# Fitting a helical minibinder to a WXG100 protein

A lone tryptophan sits in a loop at one end of this site, beside a long helical face rich in aromatic side chains. The target is a WXG100 family type VII secretion target from a Planctomycetota bacterium, possibly one domain of it.

Target sequence: MGQAIVDPAELRRFAGALRKFSDEVVAQMQMVQRQLAGLSSTWRDQEQQKFAEEFEAQLSTFKRFAESTSEYVPYLIRKAERVEEYLQQR

Starting binder, 94 residues with two helices: DEEEELEEIEEEEEEILQEIIEKLREFIEGLIGLAKRFIEGAARSPDEDAKEAAEKIIKALYDMEFMGIIFIFYLRQFLERRRRRKEEEEDDDD

The predicted pose of the binder on its target:
């Protein structure tokens, strides 16, 4: 009956999976930053500079992705909960 | 009014989930480009200690790519299950 709308429990599970995924990516990116810092003392050509710049741009892109999803998913959960509450009042 | 609100919610959910998929695809494409550029640049370094660090960096880049592909697959399966439930509701009237 009330299955036409996404179930709040399913959205909460999705939010958890997204946070776990985001945390794992951030951890890997921090590992790359540490390894790159160690490498940059022996790798000093123009390609190293380009890679470092592009990597930091990708890190910024991922942080914006994570921020966007951290705003949108709770919003969706609140909307689904409101619909569920309305249906229960009937 | 109530039916219109439900339709708006469904459209918004679909748009947000599709936007998440698209942004993640763009991120993965960026990681692939990074890996290619890094391999090309690091191949020119003669330092053996740098080779070990380079291997770890390459592995981390590929691991992030793999994780992103798996998460996109998860999202597509989530959307597919949602569409199947909606189709089943439409058939229940028969």
């Amino acid at each position: 009956m009330g299955q036409a709308i996404v179930d709040p429990a399913e959205l909460r599970r999705f939010a958890g999976a997204l946070r776990k995924f985001s945390d794992e990516v951030v951890a890997q990116m921090q590992m790359v930053q540490r390894q790159l810092a160690g490498l940059s003392s022996t790798w000093r050509d123009q390609e190293q500079q380009k890679f470092a710049e592009e990597f930091e741009a990708q890190l910024s892109t991922f942080k914006r992705f994570a921020e966007s999803t951290s705003e949108y998913v709770p919003y969706l959960i609140r909307k689904a909960e409101r619909v569920e509450e309305y249906l229960q009042q009937r | 009014d109530e039916e219109e609100e439900l339709e708006e919610i469904e459209e918004e959910e679909e748009e947000i989930l599709q936007e998440i998929i698209e942004k993640l695809r763009e991120f993965i494409e960026g990681l692939i480009g990074l890996a290619k550029r890094f391999i090309e640049g690091a191949a020119r370094s003669p330092d053996e200690d740098a080779k070990e660090a380079a291997e770890k960096i390459i592995k981390a880049l590929y691991d992030m790519e793999f994780m992103g592909i798996i998460f996109i697959f998860y999202l597509r399966q989530f959307l597919e299950r949602r569409r199947r439930r909606k189709e089943e509701e439409e058939d229940d009237d028969d």

All structures here came from modelling, and the effects on binding were predicted from those interfaces rather than measured. Every change was made to the binder, and each candidate was compared with the current lead, initially the starting design.

## The flanks and the central face

The first candidate, R81→K, replaced a second-helix arginine with no steady target contact. Predicted binding was about the same, so the lead stayed. The lysine formed a salt bridge with target E10, without evident benefit.

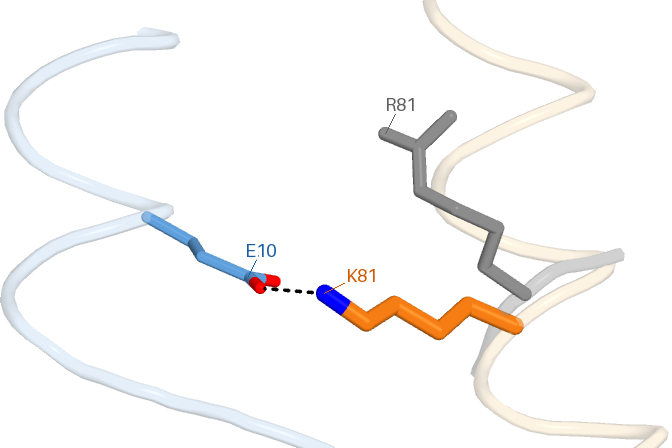
R81→K near target E10, with the old side chain gray, the new one orange and target residues blue. The close-ups each come from a single predicted structure, whose polar contacts are dashed; the discussion ignores those that don't recur across predictions.

Next came E2→V + F27→M + M67→K. On the first helix, E2 had hydrogen-bonded to target Y86 and F27 had touched target V25, M29 and F62; on the second, M67 had lain against target F21, E24 and V25. This was a far better predicted binder and became the current lead. V2 stayed against target Y86, M27 met target F62 and F65, and K67 only grazed the surface. Binder L31 also reached target F62. Flexible methionine may have fitted between the rings more easily, but no change was tested alone.

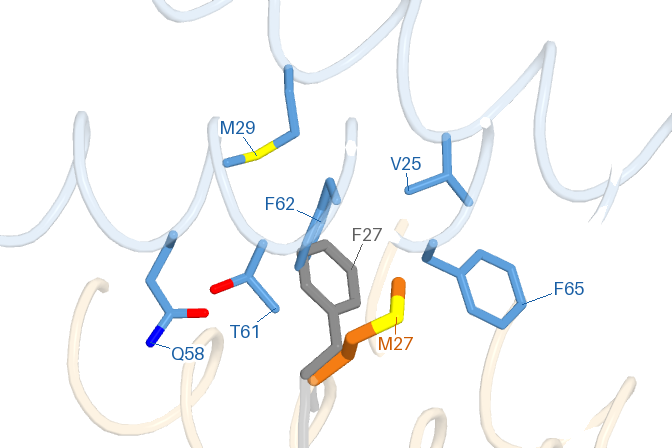
F27→M among target V25, M29, F62 and F65.

In M64→N + K86→L + E90→M, all on the second helix, M64 had rested on target V25, Q28 and M29, K86 had touched target I5, and E90 had no steady partner. The candidate was predicted to bind much worse, with no reliable placement. A short, polar asparagine in a greasy patch was one plausible cause.

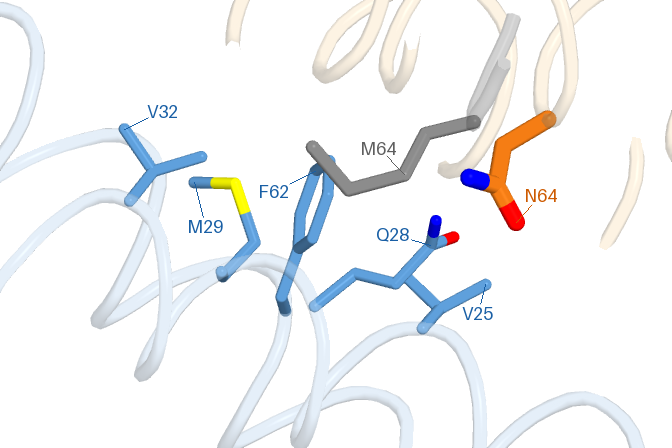
M64→N, overlaid on the earlier pose, near target V25, Q28 and M29.

## Around the target's termini and F14

L6→E altered a first-helix leucine lying against target A4 and Y86. Predicted binding fell sharply, and no dependable pose emerged. A carboxylate probably could not replace the leucine's nonpolar packing.

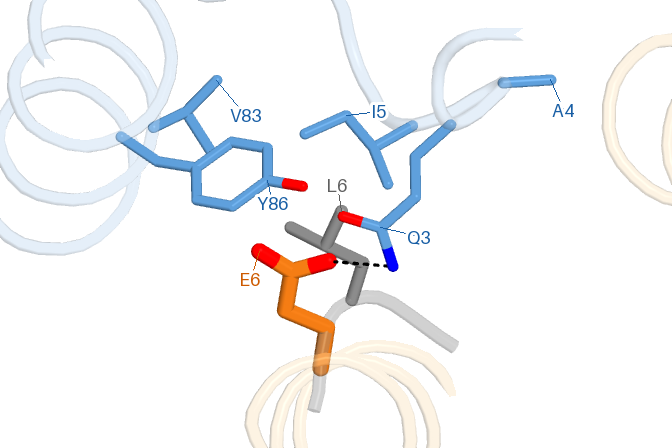
L6→E near target A4, I5 and Y86.

L6→I + L17→M + E19→Q changed that leucine again, along with L17, which touched target F14, and E19, which hydrogen-bonded to target Y72. It was a much poorer predicted binder. I6 met target I5 and Y86, M17 kept target F14, and Q19 lost the hydrogen bond. Shape may have mattered as well as hydrophobicity, though the culprit was not isolated.

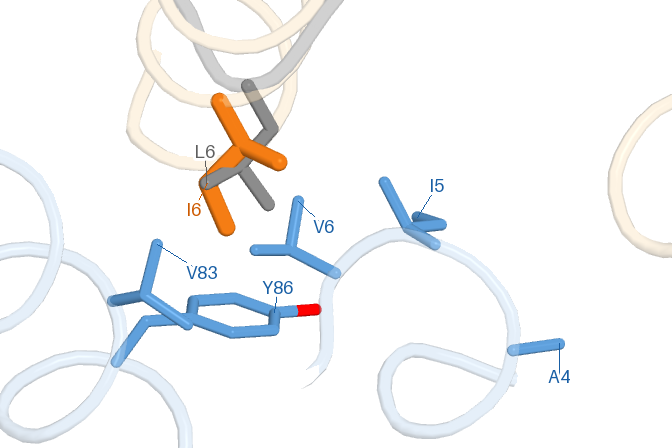
L6→I beside target A4, I5 and Y86.

L75→W enlarged a second-helix residue resting on target F14. The candidate was predicted to bind far worse and could not be placed with confidence. The indole was probably too bulky for the space.

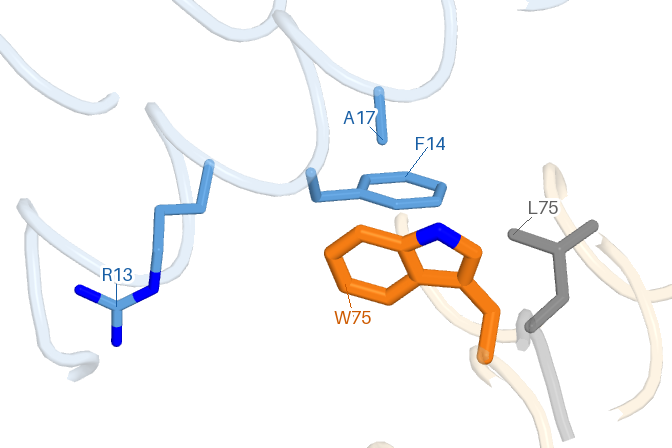
L75→W near target R13, F14 and A17.

E3→Q + L6→E + L34→T spanned the first helix. E3 had brushed target G2 and Q3, L6 had met target A4 and Y86, and L34 had covered target F51, E54, F55 and Q58. This too was a far poorer predicted binder. Q3 and E6 made only glancing contact, while T34 kept target F55 and hydrogen-bonded to target Q58. Since L6→E had been damaging alone, the threonine's effect remained unclear.

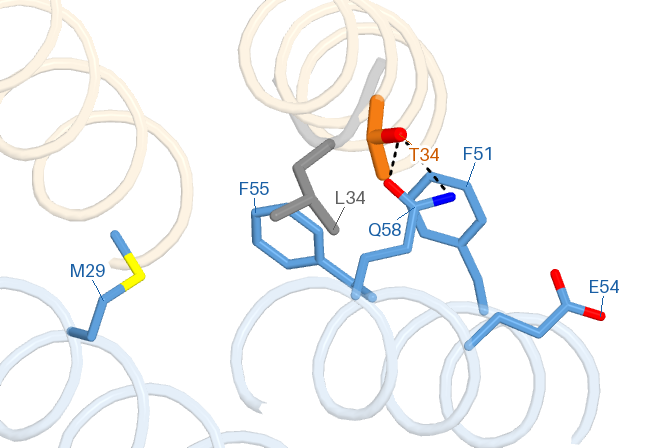
L34→T among target F51, E54, F55 and Q58.

Y74→H replaced a second-helix tyrosine lying on target F14 and A17. Predicted binding became much worse. Histidine scarcely reached target F14, and binder L17 lost that ring too, although binder F78 gained it. The substitution may have unsettled the surrounding packing.

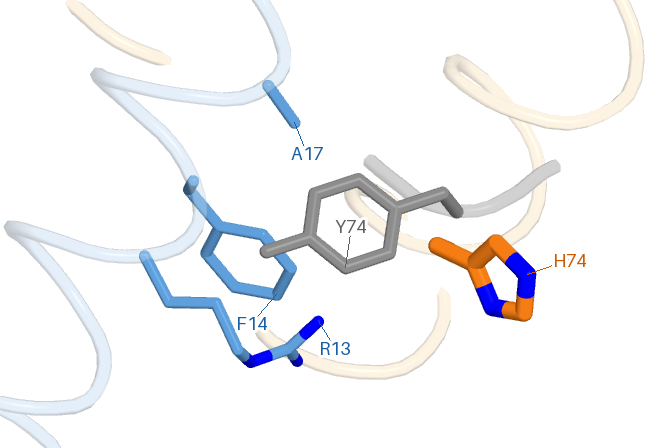
Y74→H beside target R13, F14 and A17.

## The tryptophan loop and the long helical face

In R37→Y + A42→S + F78→N, R37 had touched target F51 and the like-charged K50, A42 had met the target's tryptophan, W43, and F78 had rested on target E10. The combination was predicted to bind worse. Y37 kept target F51 and S42 kept target W43, but N78 had no steady contact. Any gain from removing the charge repulsion was apparently outweighed.

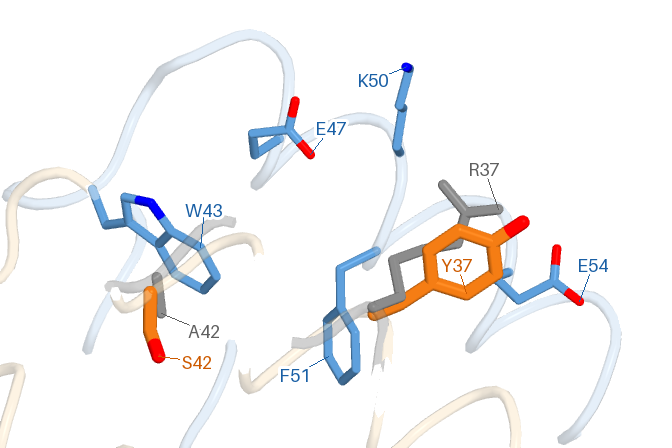
R37→Y + A42→S near target W43, K50 and F51.

E13→A shortened a first-helix glutamate that lay against target L11. It was a much poorer predicted binder. Alanine only brushed target V6 and L76, and binder K23 lost its hydrogen bond to target S68. Glutamate's carbon stem may have supplied useful packing.

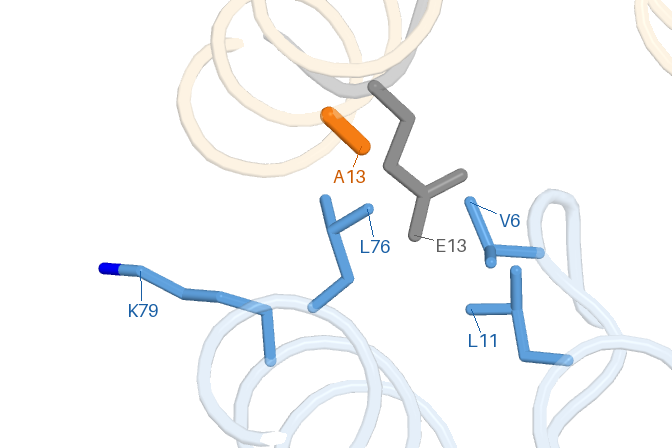
E13→A among target V6, L11 and L76.

R37→M + F38→D + L75→K replaced R37 beside target K50 and F51, F38 against target L39, W43 and F51, and L75 on target F14. The candidate was predicted to bind far worse, with no trustworthy pose. Either new charge could have been costly against such nonpolar neighbors.

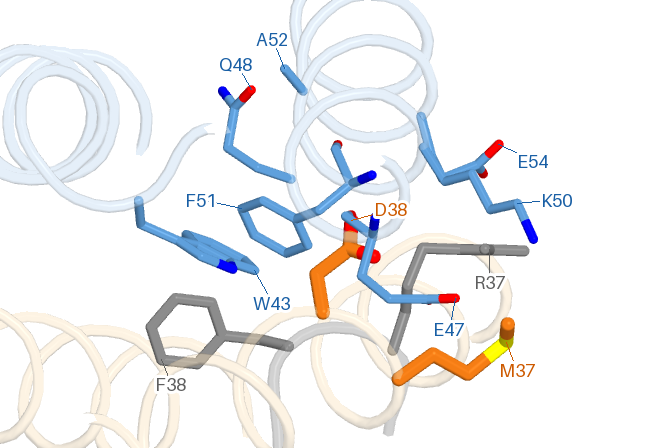
R37→M + F38→D, overlaid on the earlier pose, near target W43, K50 and F51.

In E5→L + R37→F + A42→I, E5 had formed a salt bridge with target R82 and a hydrogen bond to target Y86. R37 had adjoined target K50 and F51, and A42 target W43. Predicted binding dropped steeply, and the placement was uncertain. Leucine could make neither polar bond, and isoleucine may have crowded the tryptophan.

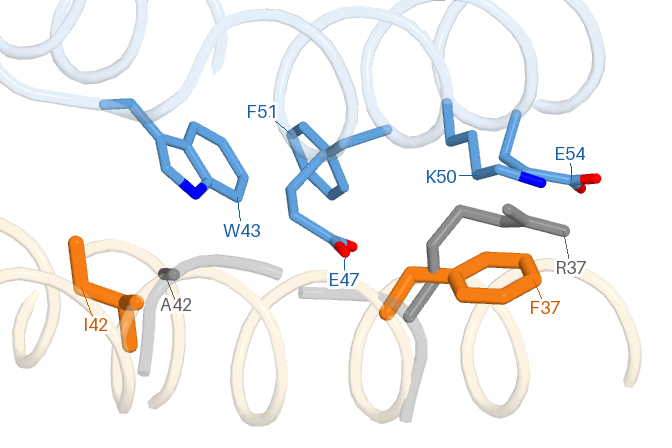
R37→F + A42→I near target W43, K50 and F51.

R37→D + D63→Q + F71→R changed the same arginine, plus D63, which grazed target Q28, and F71, which sat on target A17, L18 and F21. This was a far poorer predicted binder without a convincing pose. Burying arginine in place of the phenyl ring was a likely, though unproven, cause.

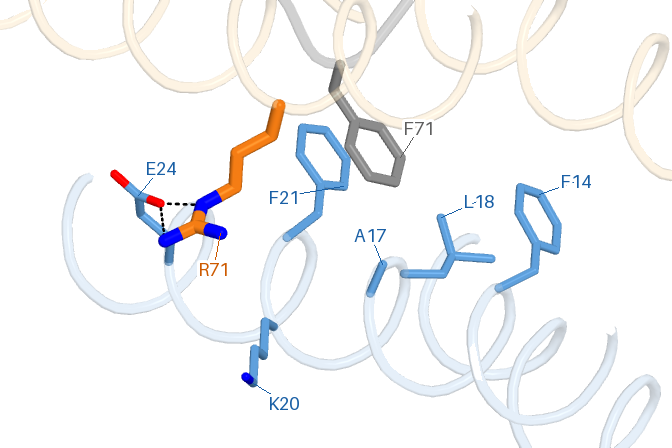
F71→R near target F14, A17, L18 and F21.

## Along the aromatic stripe and its edges

L75→T put a smaller, polar residue in place of the leucine on target F14. The candidate was predicted to bind better and became the current lead. Threonine kept that contact, while binder M27 and K67 gained target F21. Given the tryptophan result, less bulk here may have let the helices settle more comfortably.

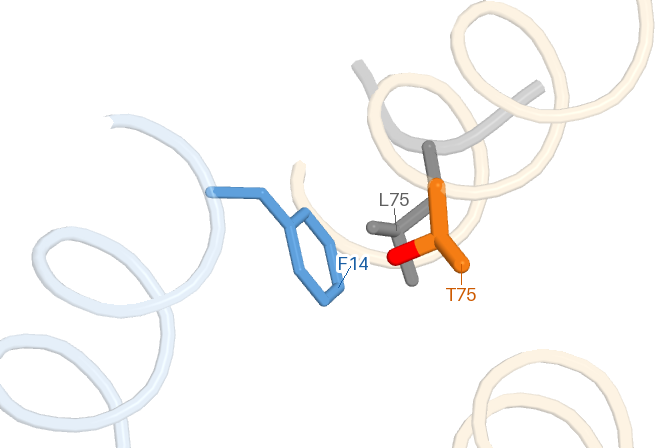
L75→T beside target F14.

In K23→Q + A53→K + F78→V, K23 had touched target F65, A53 target L39, and F78 by now target E10, L11 and F14. This was a better predicted binder and took over as the lead. Q23 kept target F65 and hydrogen-bonded to target S68, K53 stayed on target L39, and V78 retained only target E10. The amide may have suited the serine, but the credit could not be divided.

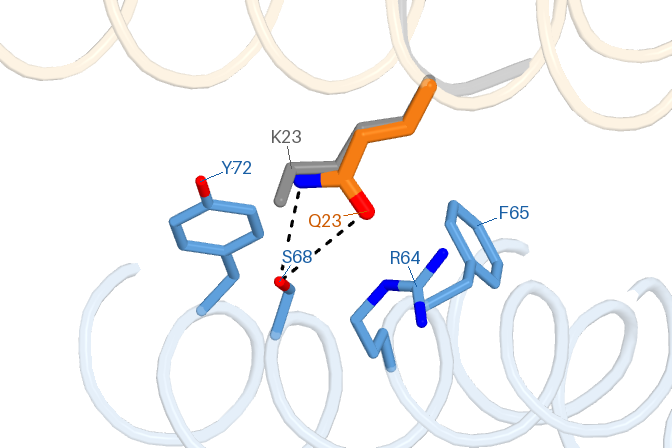
K23→Q near target F65, S68 and Y72.

I9→T + G68→N + R82→V replaced I9, nestled among target V6, K79, R82 and V83, together with G68, which brushed target F21, and binder R82, which brushed target I5 and E10. Predicted binding was essentially unchanged, and the lead stayed. T9 hydrogen-bonded to target K79, N68 leaned on target F21, and V82 had no steady partner. New contacts may have offset lost packing.

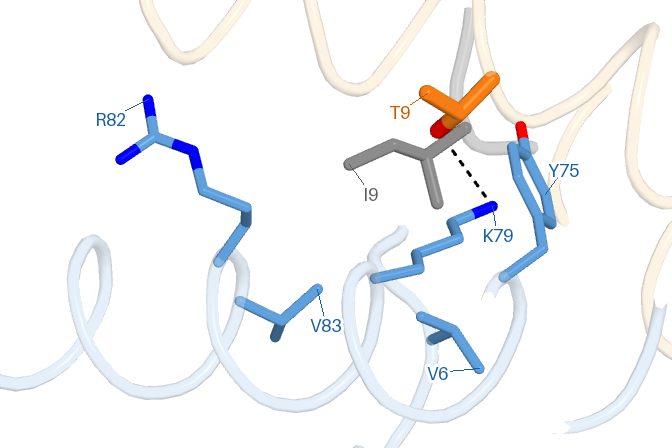
I9→T among target V6, K79, R82 and V83.

In L24→I + Y74→R + R85→S, L24 had touched target F21 and F65, and Y74 target F14. R85 had bonded to the backbone of target I5 and paired with target E10. The candidate was predicted to bind about as well and was not carried forward. I24 kept both rings, R74 grazed target R13 and A17, and S85 lost contact. The contacts did not explain why losing Y74 was tolerated here, unlike with histidine.

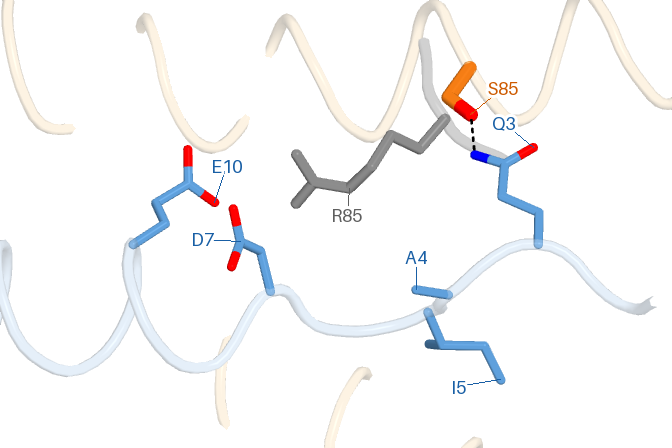
R85→S near target I5, D7 and E10.

## What this target wants

The best design carried E2→V + K23→Q + F27→M + A53→K + M67→K + L75→T + F78→V. It was a far better predicted binder than the start, with a confidently modelled interface.

Final sequence: DVEEELEEIEEEEEEILQEIIEQLREMIEGLIGLAKRFIEGAARSPDEDAKEKAEKIIKALYDMEFKGIIFIFYTRQVLERRRRRKEEEEDDDD

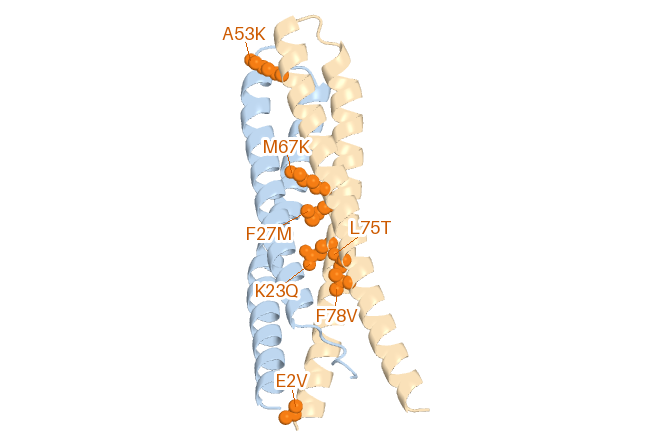
The final complex, with the target pale blue, the binder pale orange and side chains differing from the start as orange spheres.

The predictions favor continuous nonpolar cover along the target's helices. Binder L17, I20, L24, M27 and F71 covered the stripe of target F14, F21, F62 and F65. Binder M64 met target V25 and M29, while L34 and F38 covered the end near target F51 and W43. Most of these roles rest on modelled contacts or combined changes.

Single changes gave firmer guidance. They favor leucine over glutamate at binder position 6, glutamate over alanine at 13, tyrosine over histidine at 74, and a compact threonine at 75. Around the edges, the preferred design paired binder E5 with target R82, Q23 with target S68, and K67 with target E24. Salt bridges to target E10 seemed less decisive.

The predictions argue against bulk at binder position 75 and, less directly, against charged or short polar residues at 38, 64 and 71. Replacing binder R37, which ended up paired with target E47 and E54, also warrants caution: every candidate that did so was a poorer predicted binder, though each carried other changes.